# Reading a minibinder's interface with a Tsi6 domain-containing protein

The starting design was a helical minibinder of 93 residues that lay against a Tsi6 domain-containing protein, mainly through its own helices 2 and 3.

Target sequence: MEIHIPQTAIEYVDRALIMANRRYEANRSKQELESISSLEVMYDSIVQQLTFVRRILTGEEKDKARLWELTFGTYSAKEFDASDPVFFDRLGDAFFIASQIRQGLKVRLPHEVDPNYETRERELRAKYPQEFKP

Starting binder: SAEDLIFSAFSPKILLAYLGYLTDRGFRLDNDADRLSSERVTEVLSDPSSPSSERREAVSRLLRNNPGLLPPLLRAVARTFGGSAEARRAAAR

On binder helix 2, K13 formed salt bridges with target D89 and D93, I14 and L16 met target F88 and F96, and Y18 hydrogen-bonded to target D81. Helix 3 ran along target F96, S99, Q100, Q103 and L105. Further contacts came from binder P12, P48 and R55, all gathered around target V113.

All structures and effects described here were computed, and none was confirmed by experiment. Each candidate introduced one or two swaps into the template, meaning the best binder up to that point.

## The surface around target F96 and Q103

When K13R+R55P was introduced, the predicted verdict for binding was severe impairment. Binder K13 had paired with two target aspartates, and R55, on helix 4, had hydrogen-bonded to the backbone of target V113. The candidate could not be placed reliably. Proline cannot donate that bond and often disturbs helices, but this pairing could not separate the two swaps' effects.

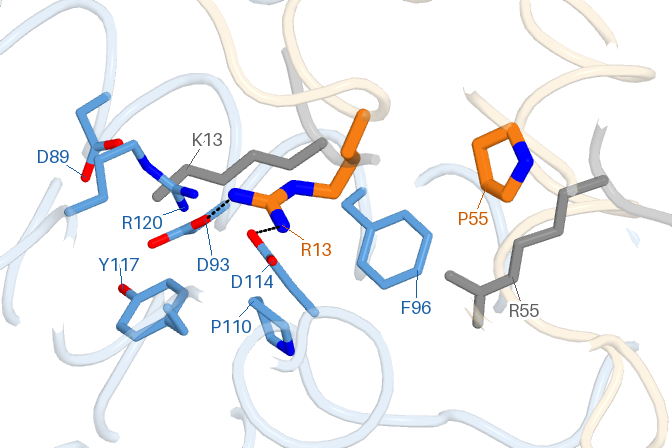
K13R+R55P near target D89, D93 and F96, with old side chains in gray, new ones in orange and target residues in blue. Each close-up shows one of several predicted models, with close polar atoms joined by dashes; the text counts only contacts that most of the models share.

The model suggested that S46R left affinity far lower than before. The small helix 3 serine had nestled against target F96 and Q100, and with arginine no dependable binding arrangement emerged. There was probably too little room for a long side chain.

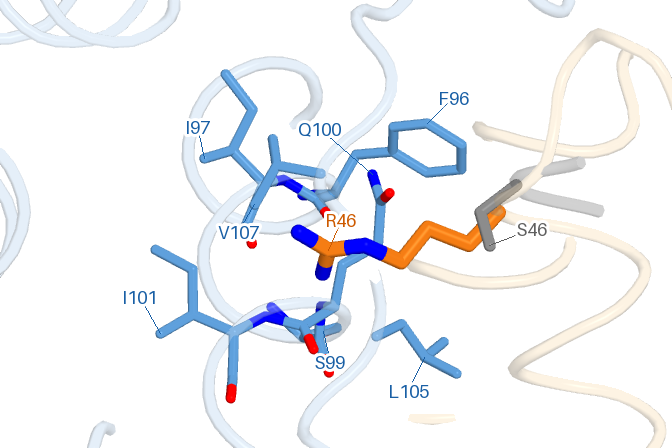
S46R, overlaid on the template's pose, with target F96, Q100 and L105.

Let's talk about T42V+S52Q, which was predicted to help binding and became the template. On helix 3, valine gave up threonine's hydrogen bond to target Q103 but still rested against target S99 and Q103. Binder position 52, on helix 4, made no lasting contact before or after, and binder R79 lost touch with target A82. The contacts did not explain the gain, and neither swap could be credited alone.

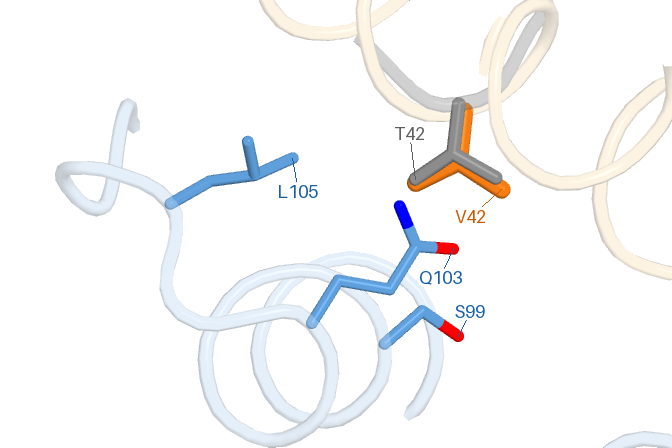
T42V beside target S99, Q103 and L105.

With S46E, the computed verdict was a large loss of binding. Serine's fit against target F96 and Q100 gave way to an uncertain placement of the binder. Both charges had now fared badly here, pointing to size as the likelier problem.

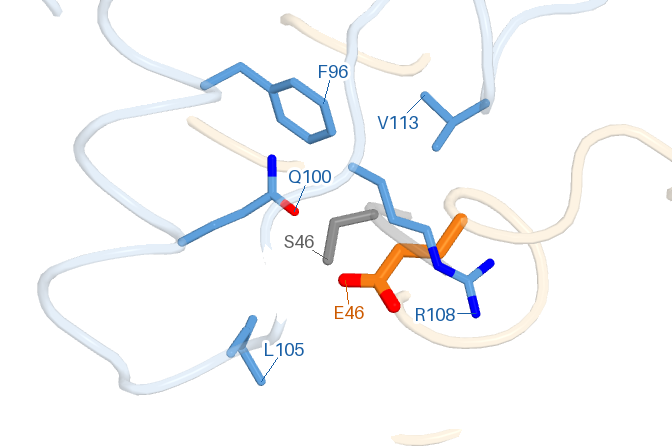
S46E among target F96, Q100, L105 and R108.

## The target's aspartates

The model suggested that Y18I lowered affinity sharply. The helix 2 tyrosine had lain against target A77, D81 and F88 while hydrogen-bonding to D81. Isoleucine is shorter and has neither ring nor hydroxyl, which may be why no convincing complex resulted.

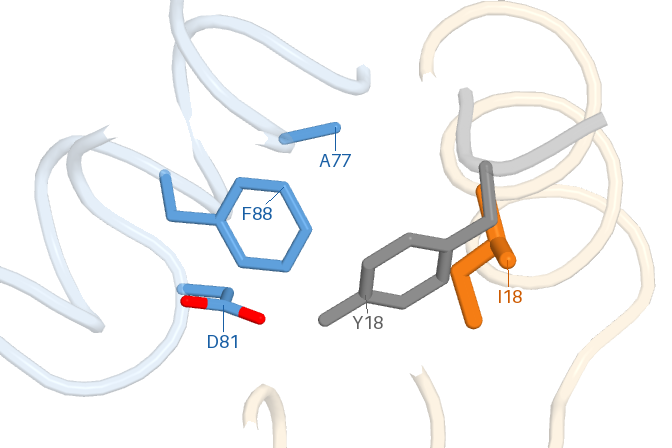
Y18I, overlaid on the template's pose, with target A77, D81 and F88.

Consider K13E+R79Y, which was expected to hurt binding badly. Binder K13 had formed salt bridges with target D89 and D93, as had R79, on helix 5, with target D81. Both positive charges were removed, and the binder's position became uncertain. Repulsion between glutamate and the aspartates was plausible, although neither swap was tested alone.

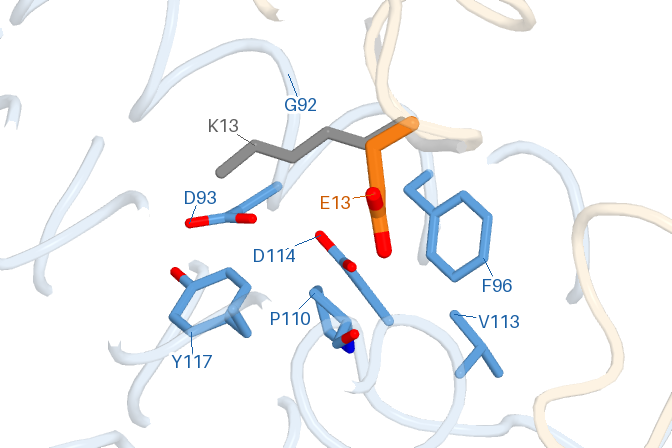
K13E, overlaid on the template's pose, with target G92, D93 and F96.

## Along binder helices 2 and 3 and the following loop

When S38Y was introduced, the predicted verdict was improvement, and the swap was carried forward. The helix 3 serine had had no consistent partner, whereas tyrosine just grazed target R102. Aromatic rings can sit favorably against arginine, but so faint a contact offered only a tentative explanation.

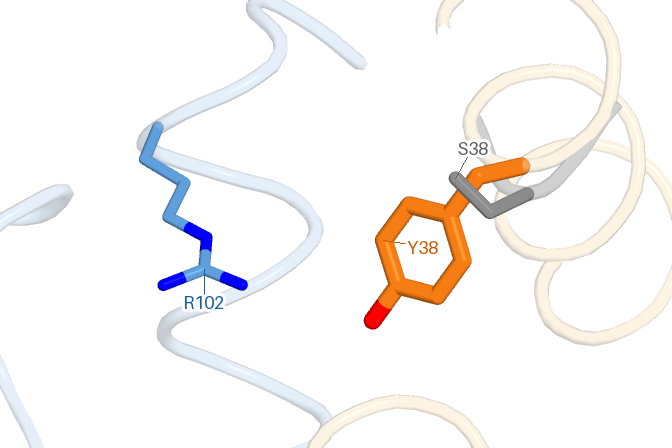
S38Y beside target R102.

The model put affinity far lower after S46E+P48K. Binder S46 had met target F96 and Q100, and the loop residue P48 had leaned on target R108 and V113. No reliable arrangement replaced them. Since S46E had been very damaging alone, the lysine's share remained unknown.

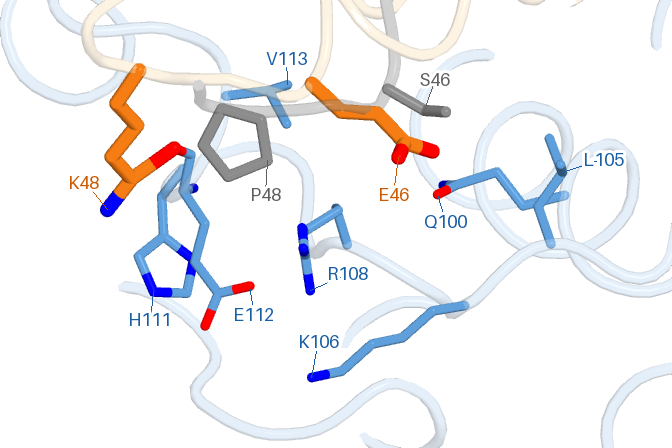
S46E+P48K with target Q100, L105, R108 and V113.

Let's return to Y18I, which again greatly hurt predicted binding, this time in the template carrying Y38. Isoleucine only brushed target A77 and F88, and the hydrogen bond to target D81 was gone. Hydrophobic character alone apparently could not replace tyrosine's reach and polar tip.

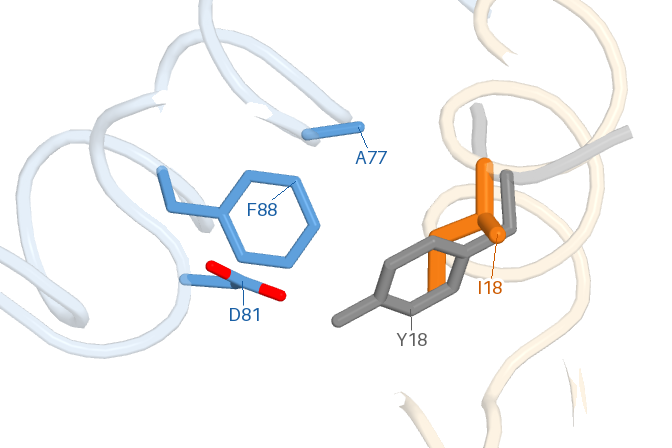
Y18I facing target A77, D81 and F88.

For G20A+S46E, the computed verdict was severe impairment. Binder G20, on helix 2, had skimmed target T74, while binder S46 had sat against target F96 and Q100. The new complex was too uncertain to read. S46E could have accounted for the loss, leaving alanine's effect unresolved.

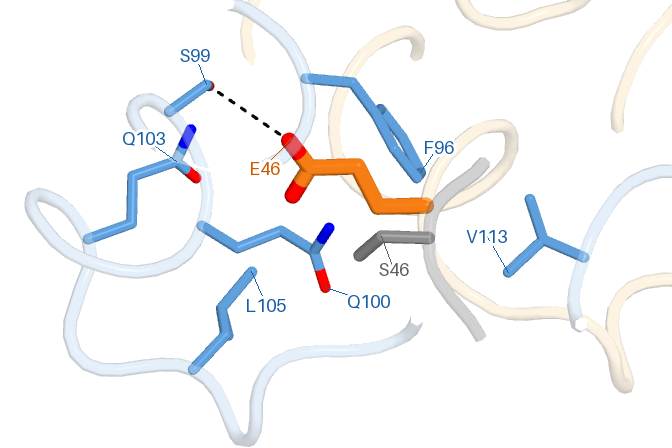
S46E with target F96, S99, Q100 and Q103.

The model suggested that D47S left affinity about where it was, so the template stayed. Either loop residue made only glancing contact with target V113, and the charge seemed to matter little. Binder L16 lost a contact that it made with target F95 in this template, without evident cost.

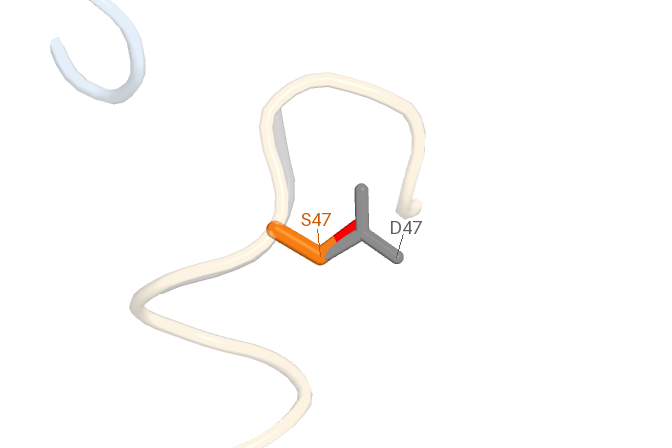
D47S on the binder, with no target residue near enough to draw.

## Beside target F95 and F96

Take K13R on its own, which was predicted to hurt binding greatly. Arginine kept the salt bridges to target D89 and D93 and reached target P110 and Y117, but lost lysine's contact with target G92 and its hydrogen bond to the D89 backbone. Binder L16 also left target F95, and binder R55 lost its bond to target V113. The site appeared to need lysine's shape as well as its charge.

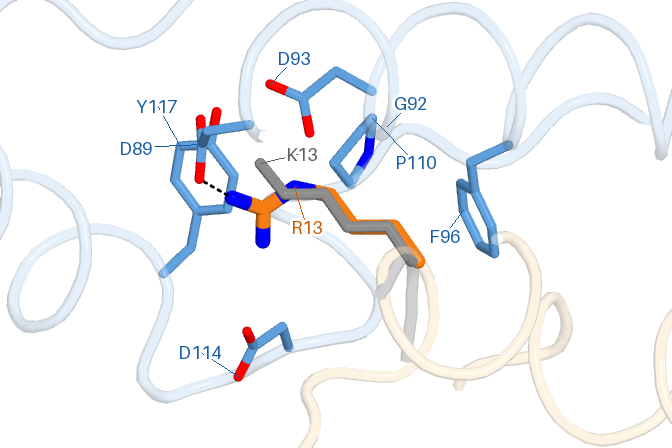
K13R among target D89, D93, F96, P110 and Y117.

When S46F was introduced, the modelled verdict was another large impairment. Serine's contacts with target F96 and Q100 were exchanged for no trustworthy pose at all. An uncharged ring had now joined arginine and glutamate, strengthening the inference that space was limiting.

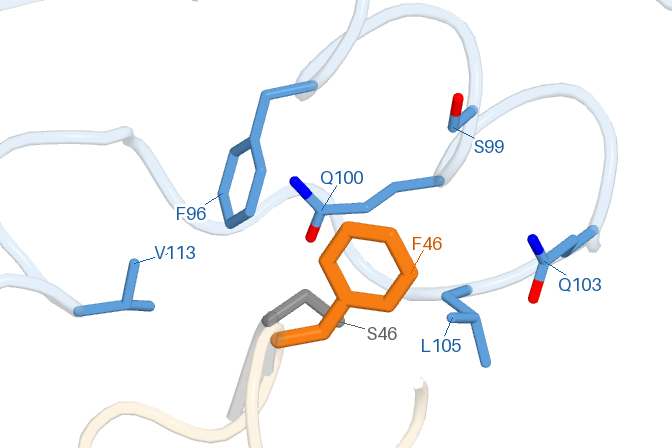
S46F with target F96, Q100, Q103 and L105.

The model suggested that L16F left affinity much lower. The helix 2 leucine had touched both target F95 and F96, whereas phenylalanine met F96 and S99. Other candidates lost the F95 contact harmlessly, so a poor fit of the larger, rigid ring seemed the likelier cause.

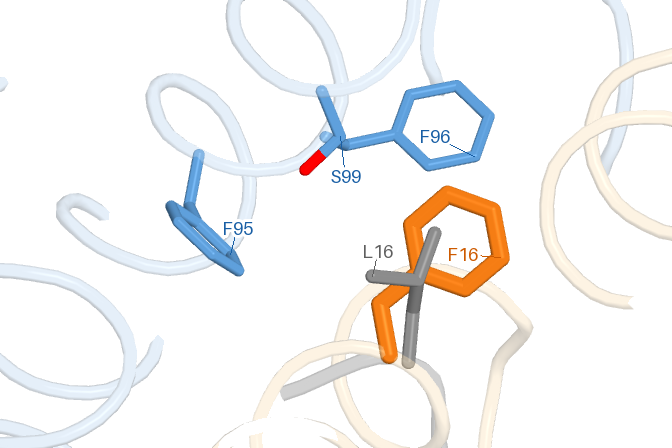
L16F against target F95, F96 and S99.

Let's talk about G20A alone, which helped predicted binding and joined the template. Where glycine had scarcely reached target T74, alanine settled against target F95, although binder L16 lost its own contact there. The methyl group probably filled a small gap, and may also have steadied helix 2. Any such benefit had been hidden in the earlier pairing with S46E.

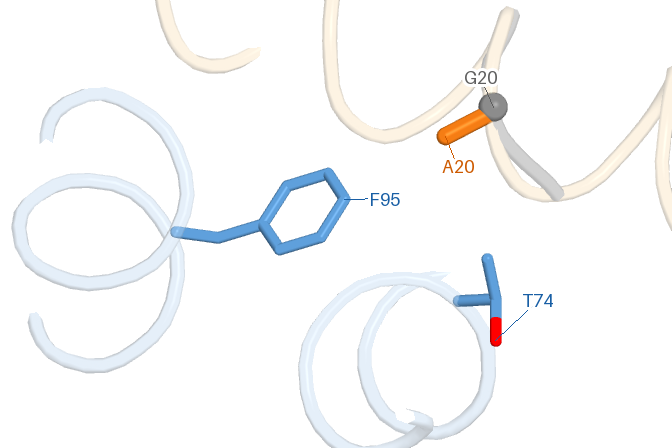
G20A near target T74 and F95.

With A20N, the predicted verdict was essentially no change, and alanine stayed. Asparagine still met target F95 and added a hydrogen bond to target R102. Binder L16 gained contacts with target F95 and S99, while binder V42 lost S99. The cost of stripping water from the amide may have offset the new bond.

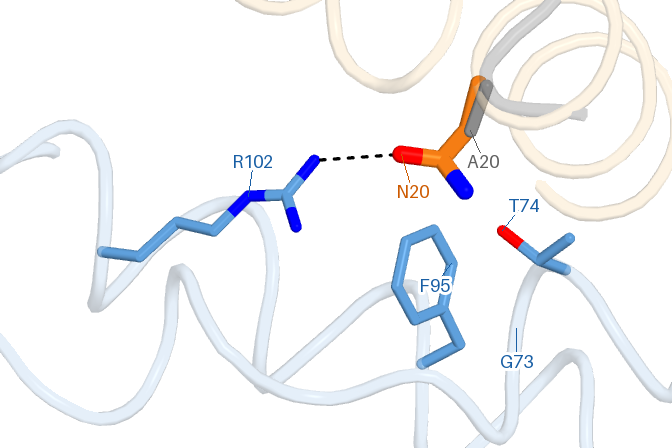
A20N with target G73, T74, F95 and R102.

## Facing target D81

The model suggested that R79K left affinity roughly unchanged, and the template kept arginine. Both residues formed a salt bridge from helix 5 to target D81. Unlike binder position 13, this site seemed to accept either positive side chain.

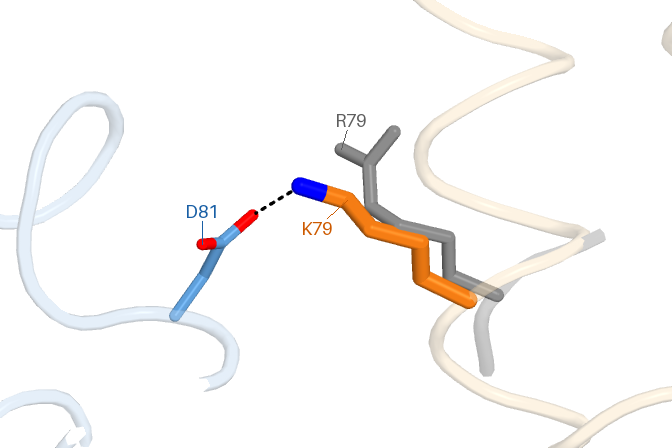
R79K opposite target D81.

Consider Y18D, which was expected to hurt binding and was not kept. Aspartate retained none of tyrosine's contacts with target A77, D81 and F88, probably being too short and sharing D81's charge. The drop was milder than with Y18I, but the templates differed, so the replacements could not be ranked directly. Binder L16 gained contacts with target F95 and S99, which did not make up the loss.

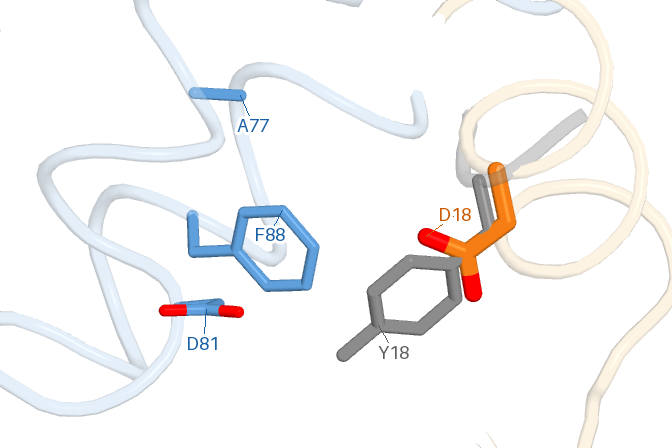
Y18D with target A77, D81 and F88.

## The whole interface

The best design carried S38Y+G20A together with T42V+S52Q. Its complex was modelled with confidence, and its predicted binding was far better than the starting design's.

Final binder: SAEDLIFSAFSPKILLAYLAYLTDRGFRLDNDADRLSYERVVEVLSDPSSPQSERREAVSRLLRNNPGLLPPLLRAVARTFGGSAEARRAAAR

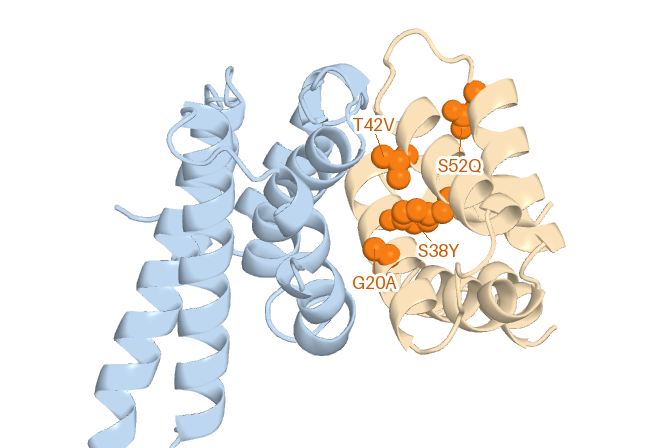
The final complex, with the target in pale blue, the binder in pale orange and side chains differing from the start as orange spheres.

Against this target, the predictions favored a binder anchored through helix 2: lysine at 13 for target D89 and D93, leucine at 16 against target F96, and tyrosine at 18 spanning target A77, D81 and F88. At binder position 20 they favored a modest side chain reaching target F95, with alanine and asparagine about equal.

On helix 3 they favored a small serine at 46 and tyrosine at 38, while valine at 42 was supported only alongside glutamine at 52. Binder position 47 accepted aspartate or serine, and 79 accepted arginine or lysine. The changes to avoid were larger residues at 46, whatever their charge, shorter replacements for the tyrosine at 18, and the seemingly conservative K13R and L16F.